# Substitutions in a minibinder against Bacillus group-specific protein

The target is the group-specific protein from Bacillus: MMNLKKEFNKQAFLEKNGEFSKNKLKDFLISEIEEDTLEDTIIFLKCEIGKENERLKEDLYHGDKYDGIILDGNQYLIKKEGKQAIIIDAISEEHSKETKFTRFELPIDTLLYIIINKDKILEEL

The starting minibinder is: GRFLTAEEKEKNREKARKRIEFALRKGNPHVTFPYAIGPGGYRLIRIPIDRSKGVSVDELQREREREVEEIERELQ

Here is the predicted structure of the unmutated complex.
Amino acid sequence: MMNLKKEFNKQAFLEKNGEFSKNKLKDFLISEIEEDTLEDTIIFLKCEIGKENERLKEDLYHGDKYDGIILDGNQYLIKKEGKQAIIIDAISEEHSKETKFTRFELPIDTLLYIIINKDKILEEL
Amino acid sequence: GRFLTAEEKEKNREKARKRIEFALRKGNPHVTFPYAIGPGGYRLIRIPIDRSKGVSVDELQREREREVEEIERELQ
Repeated sequence: MMNLKKEFNKQAFLEKNGEFSKNKLKDFLISEIEEDTLEDTIIFLKCEIGKENERLKEDLYHGDKYDGIILDGNQYLIKKEGKQAIIIDAISEEHSKETKFTRFELPIDTLLYIIINKDKILEEL
Repeated sequence: GRFLTAEEKEKNREKARKRIEFALRKGNPHVTFPYAIGPGGYRLIRIPIDRSKGVSVDELQREREREVEEIERELQ
């Protein structure tokens, strides 16, 4: 009940993903999350696994470089894997040919909290 | 320095147009482009999209091209 309002633990996030992920999370929020994109991102994250195409058909990733249930983006992709979301800097991966500093992951519910509270989270990062 | 051939630049312009069209349709606040600079290197070009004014694909493409020229000038 009240635990849902405290959903982002920055320290745990950095321990899991590495220090680089702080700036990648900031960059993702600035470049992909805005009023016009927020609703579709929320729909994607809340959608039952396997039902995403019914709501978001043209916004899903349909390329051949990544597998899975993926929301397309200009630079960053959002992949759902179980209860986790994996954020992929696809432009950097494609051009560097490595994944060491191009991905971070977090629970889907945590990402929902972050994008809904973008301005607050950007100040705290 | 040696960057992209004319053929590679034209292919990048075509890819950039498609990226701009995607960002405009989806509502992204920015559009981001890679630009290759020599062996194994690249830069990222990010252009903000200000929809409060009539923005077009051609205007964003010109902004990208200006950033490319600036990068090339910096790397001389």

All structures and all effects of sequence changes are inferred by computation rather than measured.

## The binder's strands

In the first round, p.Arg46Tyr is compared with the starting design, which serves as the reference, and its predicted binding is judged worse. The substitution replaces a flexible cation on the binder's second strand with a neutral aromatic ring. Neither sequence can be placed reliably on the target, so contacts cannot explain the difference. Arg46 stays.

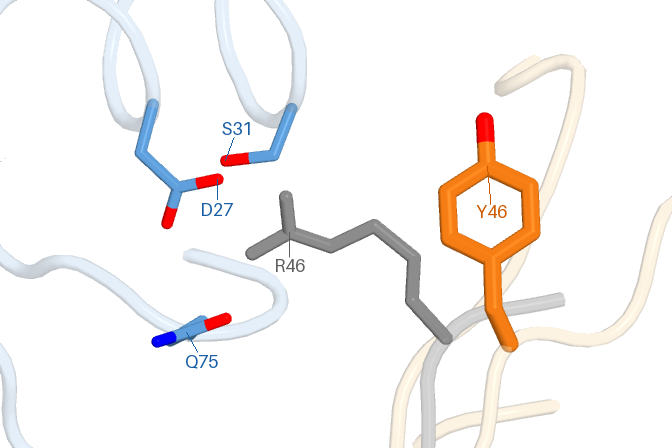
The site of p.Arg46Tyr, with the old side chain in gray, the new one in orange, and target Asp27, Ser31 and Gln75 in blue. In every panel, a dashed line is a polar contact in that particular model; the text counts only contacts that most of the models share.

The second round examines p.Ala36Pro with p.Arg46Lys, and the prediction is enhanced binding. The binder now adopts a defined pose, in which its Lys46 forms a salt bridge with target Asp27 and hydrogen bonds with target Ser31 and Gln75. Pro36, on the first strand, makes no lasting contact with the target, although it may restrain the backbone. Neither substitution can be credited alone, and both enter the new reference.

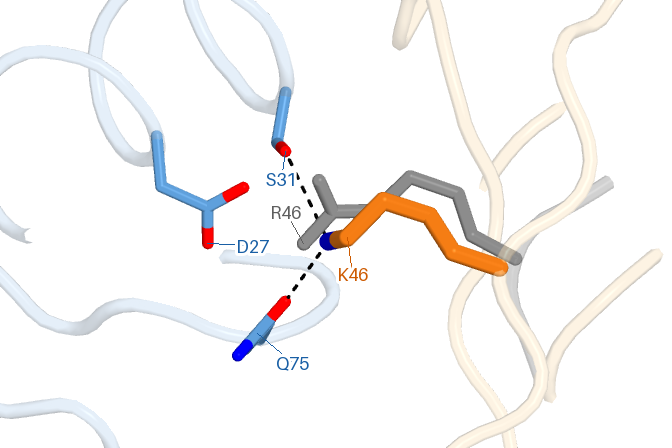
The p.Arg46Lys substitution beside target Asp27, Ser31 and Gln75.

Against this reference, p.Pro34Ile is predicted to make a much poorer binder. Pro34, also on the first strand, rests against target Ile91 and His95, whereas the isoleucine variant has no dependable pose. Since both side chains are nonpolar, the site probably requires the compact shape or backbone constraint of proline, which is retained.

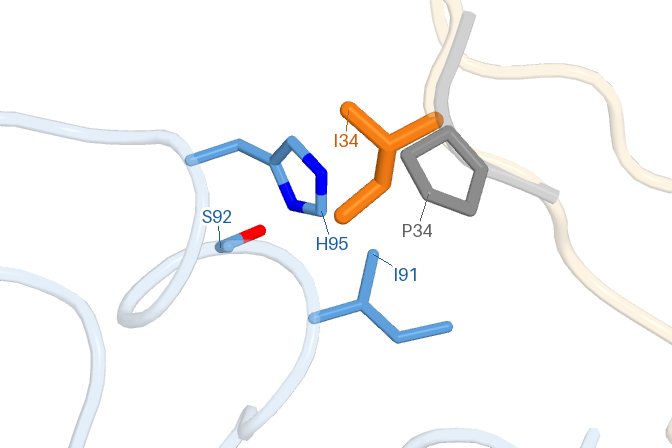
The p.Pro34Ile variant laid onto the reference pose, with target Ile91, Ser92 and His95.

## The first helix and the strand positions

If p.Phe22His and p.Lys26Thr are introduced into the binder's first helix, binding is expected to weaken. In the reference, Phe22 lies against the target loop at Asp72, Gly73 and Asn74, while Lys26 donates a hydrogen bond to the backbone of Asp72. His22 only grazes that loop, and the short Thr26 loses the bond, keeping marginal contact with target Asp36, Thr37 and Asp59. Either loss could account for the result, and the pair is set aside.

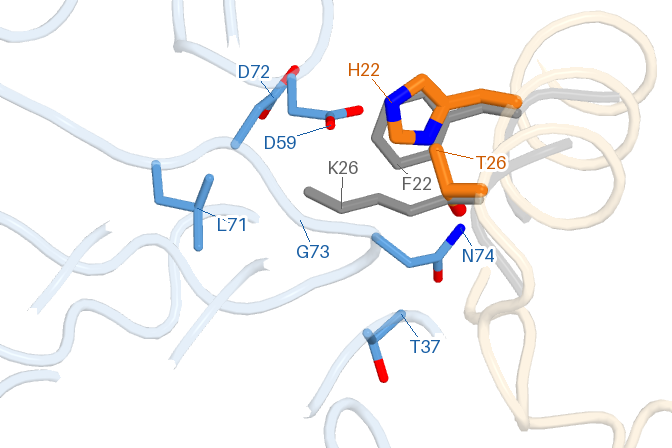
The p.Phe22His and p.Lys26Thr substitutions with target Thr37, Asp59 and Leu71 to Asn74.

When p.Gly41Glu is applied, modelled binding should persist essentially unchanged. Gly41, on the binder's second strand, has no stable partner on the target, and glutamate merely brushes target His95. The position seems peripheral enough to accept a charged side chain without benefiting from it. The reference keeps glycine.

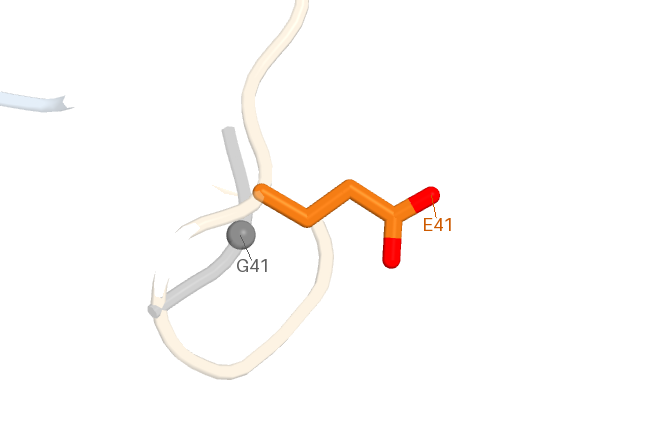
The site of p.Gly41Glu, with no target residue near enough to be drawn.

The p.His30Ile variant is assessed next, and its predicted binding is judged far better. On the first strand, binder His30 sits against target Ile30 and Ser31 and hydrogen bonds to the backbone of the former. Isoleucine preserves the packing but gives up the bond. Contacts of binder Val31 with target Asn74, and of binder Tyr42 with target Ser96, also recede, so the contacts alone do not explain the gain. A nonpolar, β-branched residue may suit both the strand and this patch of the target. The variant becomes the reference.

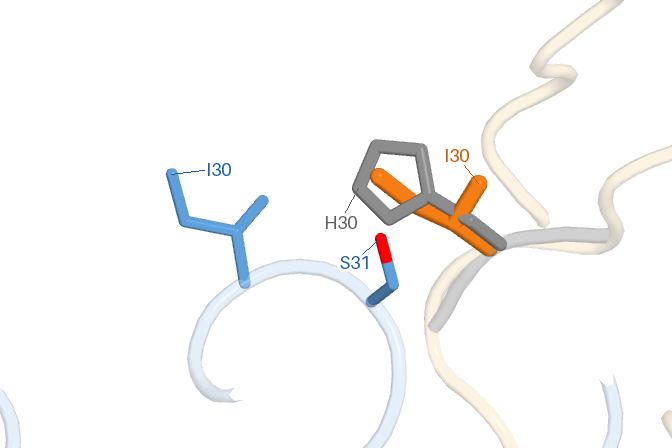
The binder's p.His30Ile substitution against target Ile30 and Ser31.

## The acidic residues of the target

The seventh round combines p.Asn28Glu with p.Lys46Gly, and the prediction is sharply reduced binding. Asn28, in a binder loop, hydrogen bonds to target Glu32 and the backbone of target Ser31. Glutamate would bring like charges together there, while glycine at position 46 removes the amine that pairs with target Asp27. No credible pose remains, either change could be responsible, and neither is kept.

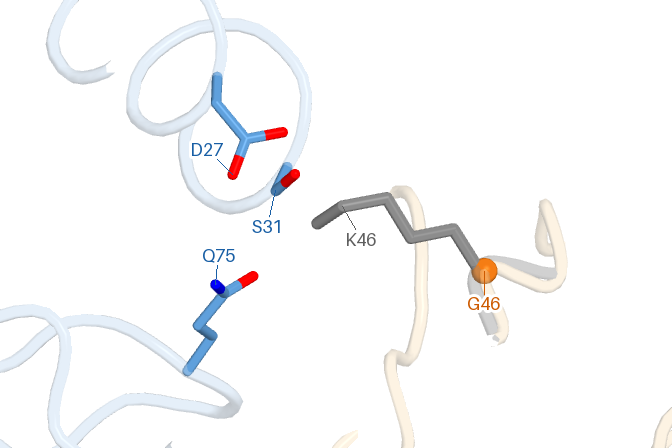
The p.Lys46Gly substitution laid onto the reference pose, with target Asp27, Ser31 and Gln75.

Relative to the reference, p.Phe22Arg is predicted to leave binding about the same. Where phenylalanine covers target Asp72, Gly73 and Asn74, arginine concentrates on Asp72, lying against it and forming a salt bridge. The charge pair plausibly compensates for the narrower packing. With no clear gain, Phe22 stays.

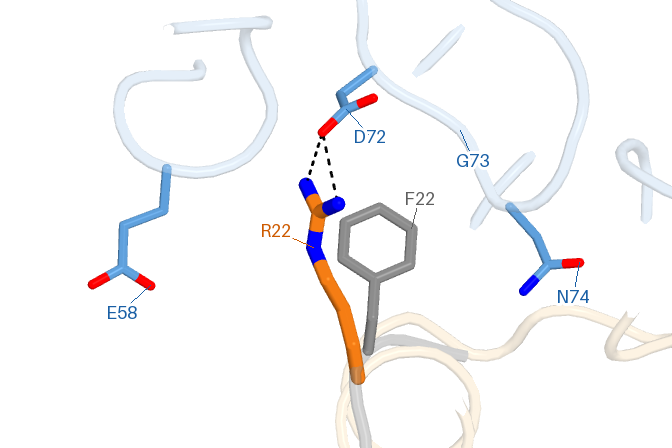
The p.Phe22Arg substitution near target Glu58, Asp72, Gly73 and Asn74.

## The target loop around Asn74 and its neighbours

If p.Thr32Met is introduced, binding is expected to weaken greatly. Thr32, on the binder's first strand, bonds through its backbone to target Asn74, hydrogen bonds to target Gln75, and fits against Gln75 and Ile91. Methionine is longer, unbranched and without a hydroxyl, and the variant cannot be positioned with confidence. The site appears to suit a small polar side chain, and threonine remains.

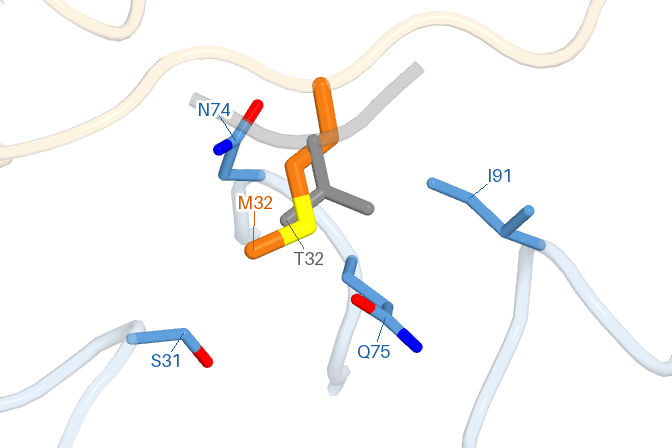
The p.Thr32Met substitution among target Ser31, Asn74, Gln75 and Ile91.

When p.Phe22Lys and p.Tyr42Asn are applied together, computed binding should fall steeply. Tyr42, on the second strand of the reference, hydrogen bonds to target Ser92 and leans on Ser92 and His95. The variant sits differently: its Lys22 pairs with target Asp40 and Asp59, and its Asn42 bonds to target Asp27 and Gln75 while touching Ser31. These new polar contacts apparently cannot replace the original arrangement. The separate effects are unresolved, and the reference stands.

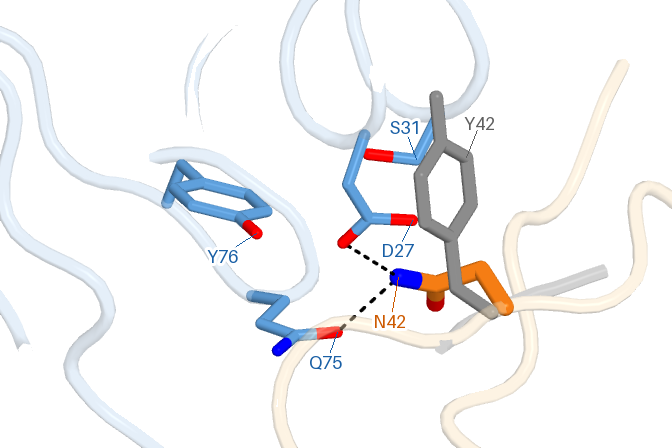
The p.Tyr42Asn substitution with target Asp27, Ser31, Gln75 and Tyr76, the reference binder being laid onto the new pose.

The p.Lys26Val variant is weighed against the reference, and its predicted binding is judged far worse. Valine has no side-chain donor to replace the lysine's bond to the backbone of target Asp72, and the pose becomes uncertain. Its low helix propensity may add to the cost. As with threonine earlier, a short branched residue seems ill suited here, and Lys26 is kept.

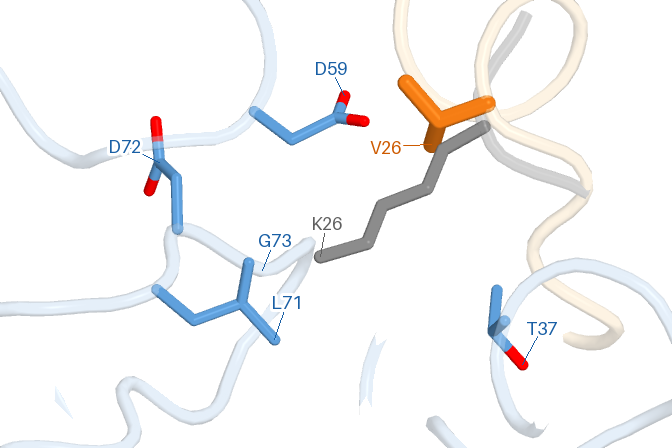
The p.Lys26Val variant laid onto the reference pose, with target Thr37, Asp59 and Leu71 to Gly73.

## The target surface around Ser31 and Gln75

The twelfth round pairs p.Arg25Glu with p.Lys46Thr, and the prediction is much weaker binding. Charge reversal on the first helix removes the salt bridge from binder Arg25 to target Asp59, leaving Glu25 without a regular partner. The binder shifts to another pose, where Thr46 touches and hydrogen bonds to target Glu94 in place of the lysine's partners, Asp27, Ser31 and Gln75. Lost positive charge opposite an acidic surface is a likely cause, and neither substitution is adopted.

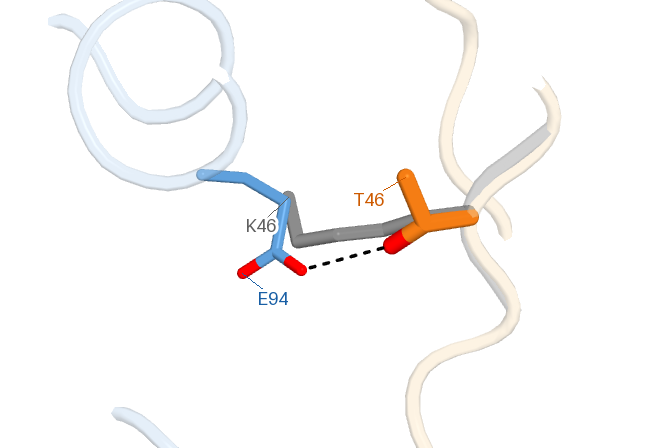
The p.Lys46Thr substitution beside target Glu94, with the reference binder laid onto the new pose.

Against the reference, p.Lys46Arg is predicted to give a far poorer binder. Arginine keeps the salt bridge with target Asp27 and the hydrogen bond to Gln75, but loses the bond to Ser31. Binder Thr32 also loses its bond and packing with target Gln75. Charge is evidently insufficient: the broad guanidinium group may disturb a polar cluster that accommodates lysine's small amine. This reversion supports a role for Lys46 in the second round's gain, and lysine stays.

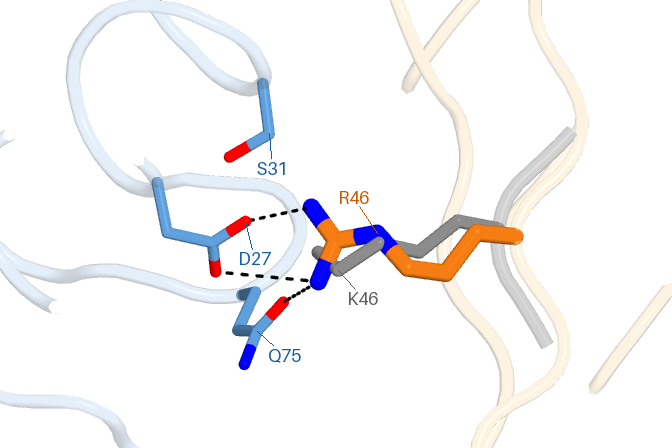
The p.Lys46Arg substitution facing target Asp27, Ser31 and Gln75.

If p.Asn28Leu and p.Val31Lys are introduced, binding is expected to deteriorate severely. Leucine's side chain cannot reproduce the hydrogen bonds of Asn28 to target Ser31 and Glu32, and lysine replaces a strand-favoring valine that only skims target Asn74. The variant has no well-defined placement. The lost bonds offer an explanation, although an effect on the strand cannot be excluded, and both changes are discarded.

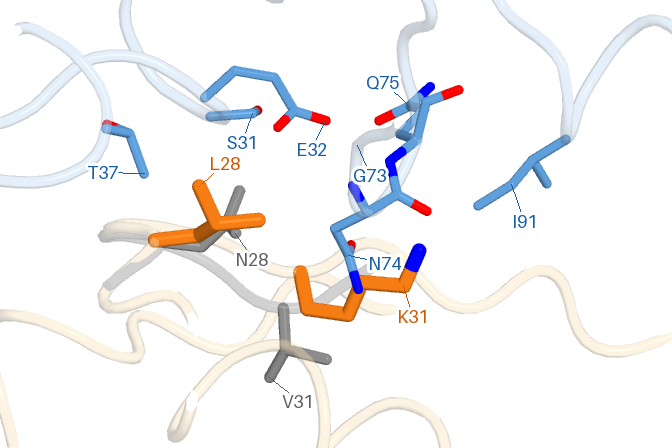
The p.Asn28Leu and p.Val31Lys variant laid onto the reference pose, with target residues including Ser31, Glu32 and Asn74.

When p.Pro29Asp and p.Ile30Val are applied, modelled binding should weaken drastically. In the reference, the loop residue Pro29 nestles against target Ser31, Glu32 and Glu34, and binder Ile30 meets target Ile30 and Ser31. The variant yields no trustworthy pose. Aspartate may loosen the loop and repel the glutamates, but this round cannot separate that from the shortening at position 30. The reference is unchanged.

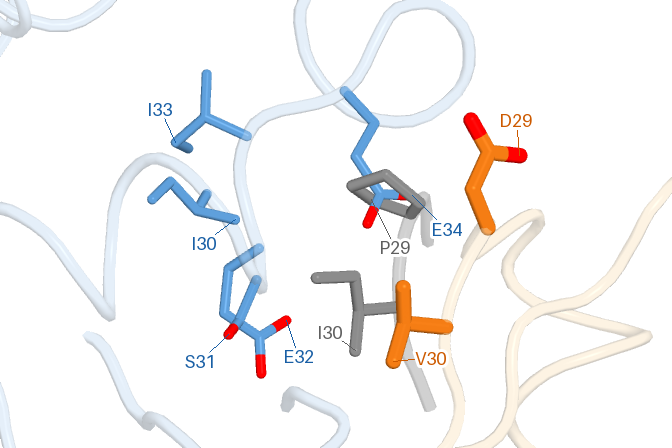
The p.Pro29Asp and p.Ile30Val substitutions along target Ile30 to Glu34.

The combination of p.Pro34Val and p.Lys46Arg is evaluated next, and its predicted binding is judged far worse. It alters both the proline against target Ile91 and His95 and the lysine at target Asp27, and the binder's position is left undetermined. The result agrees with the earlier costs of arginine at 46 and a branched residue at 34. Neither is carried forward.

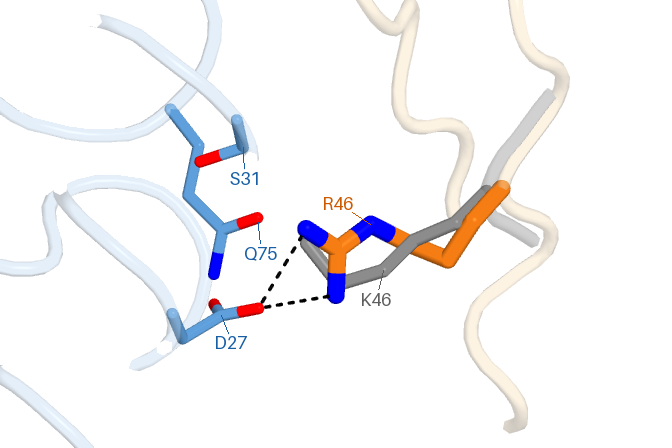
The p.Lys46Arg component of the pair, with target Asp27, Ser31 and Gln75.

The seventeenth round tests p.Thr32Asn, and the prediction is reduced binding. Asparagine preserves the hydrogen bonds to target Asn74 and Gln75, but not the packing against Gln75 and Ile91. Binder Tyr42 and Leu44 gain contact with target Ile91, while Lys46 loses its bonds to target Ser31 and Gln75. Polarity may explain why asparagine costs less than methionine, but threonine's shape seems to matter too, and Thr32 is retained.

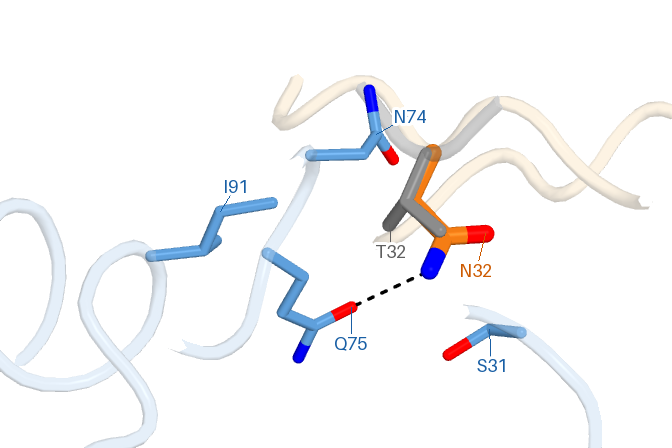
The p.Thr32Asn substitution among target Ser31, Asn74, Gln75 and Ile91.

Against the reference, p.Ile30Val with p.Gly41Glu is predicted to make a better binder. Val30 still meets target Ser31 but no longer rests on target Ile30, and Glu41 again only grazes target His95, so the contacts do not account for the improvement. Glu41 was neutral in an earlier background, which points toward valine without isolating it. Valine's acceptance here also suggests that p.Pro29Asp drove the loss in the fifteenth round. Both substitutions are kept.

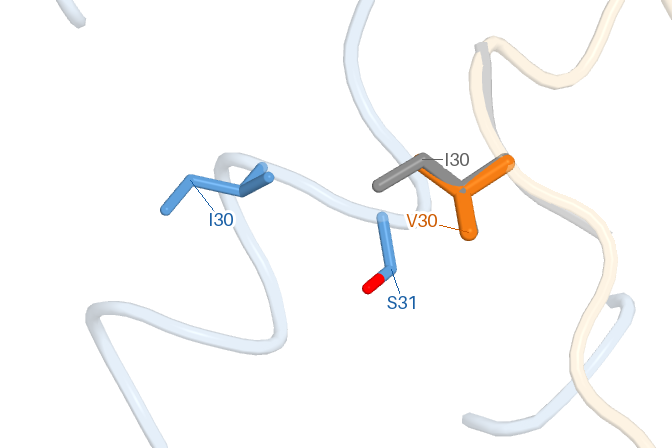
The binder's p.Ile30Val substitution against target Ile30 and Ser31.

## The interface as a whole

The highest-ranked design carries p.His30Val, p.Ala36Pro, p.Gly41Glu and p.Arg46Lys. It has a confidently modelled interface and is predicted to bind far better than the start.

Its sequence is: GRFLTAEEKEKNREKARKRIEFALRKGNPVVTFPYPIGPGEYRLIKIPIDRSKGVSVDELQREREREVEEIERELQ

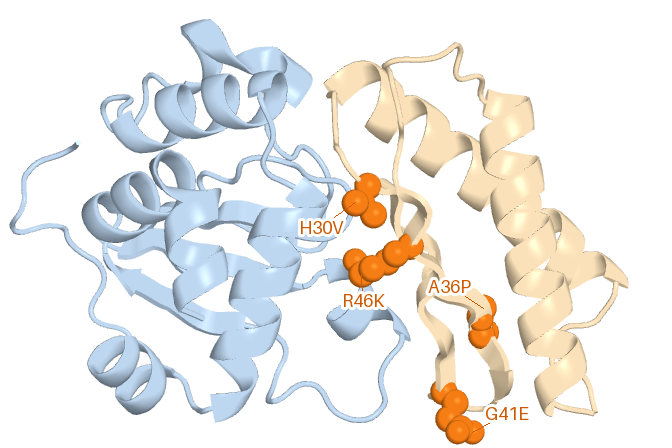
The whole complex, with the target in pale blue, the binder in pale orange, and side chains that differ from the start as orange spheres.

The predictions favor lysine at binder position 46, facing target Asp27, Ser31 and Gln75, and threonine at 32, combining hydrogen bonds with close packing. They favor a nonpolar, β-branched residue at 30 and proline at 34. Asn28, Pro29, Arg25 and Tyr42 also appear worth keeping in the binder, although each was changed only in combination.

Along the target's Asp72 loop, the preference is for a long hydrogen-bond donor such as Lys26, with either phenylalanine or arginine at binder position 22. Binder Arg19 contacts target Asn74 and Ile91, and binder Gly40 pairs backbone to backbone with target Lys97, but neither was varied.

The predictions disfavor longer side chains at binder position 32, branched replacements at 26 and 34, and even the conservative arginine at 46. Acidic residues at 25, 28 and 29, near the target's own carboxylates, occur only in much poorer paired variants, whereas glutamate is tolerated at the peripheral position 41.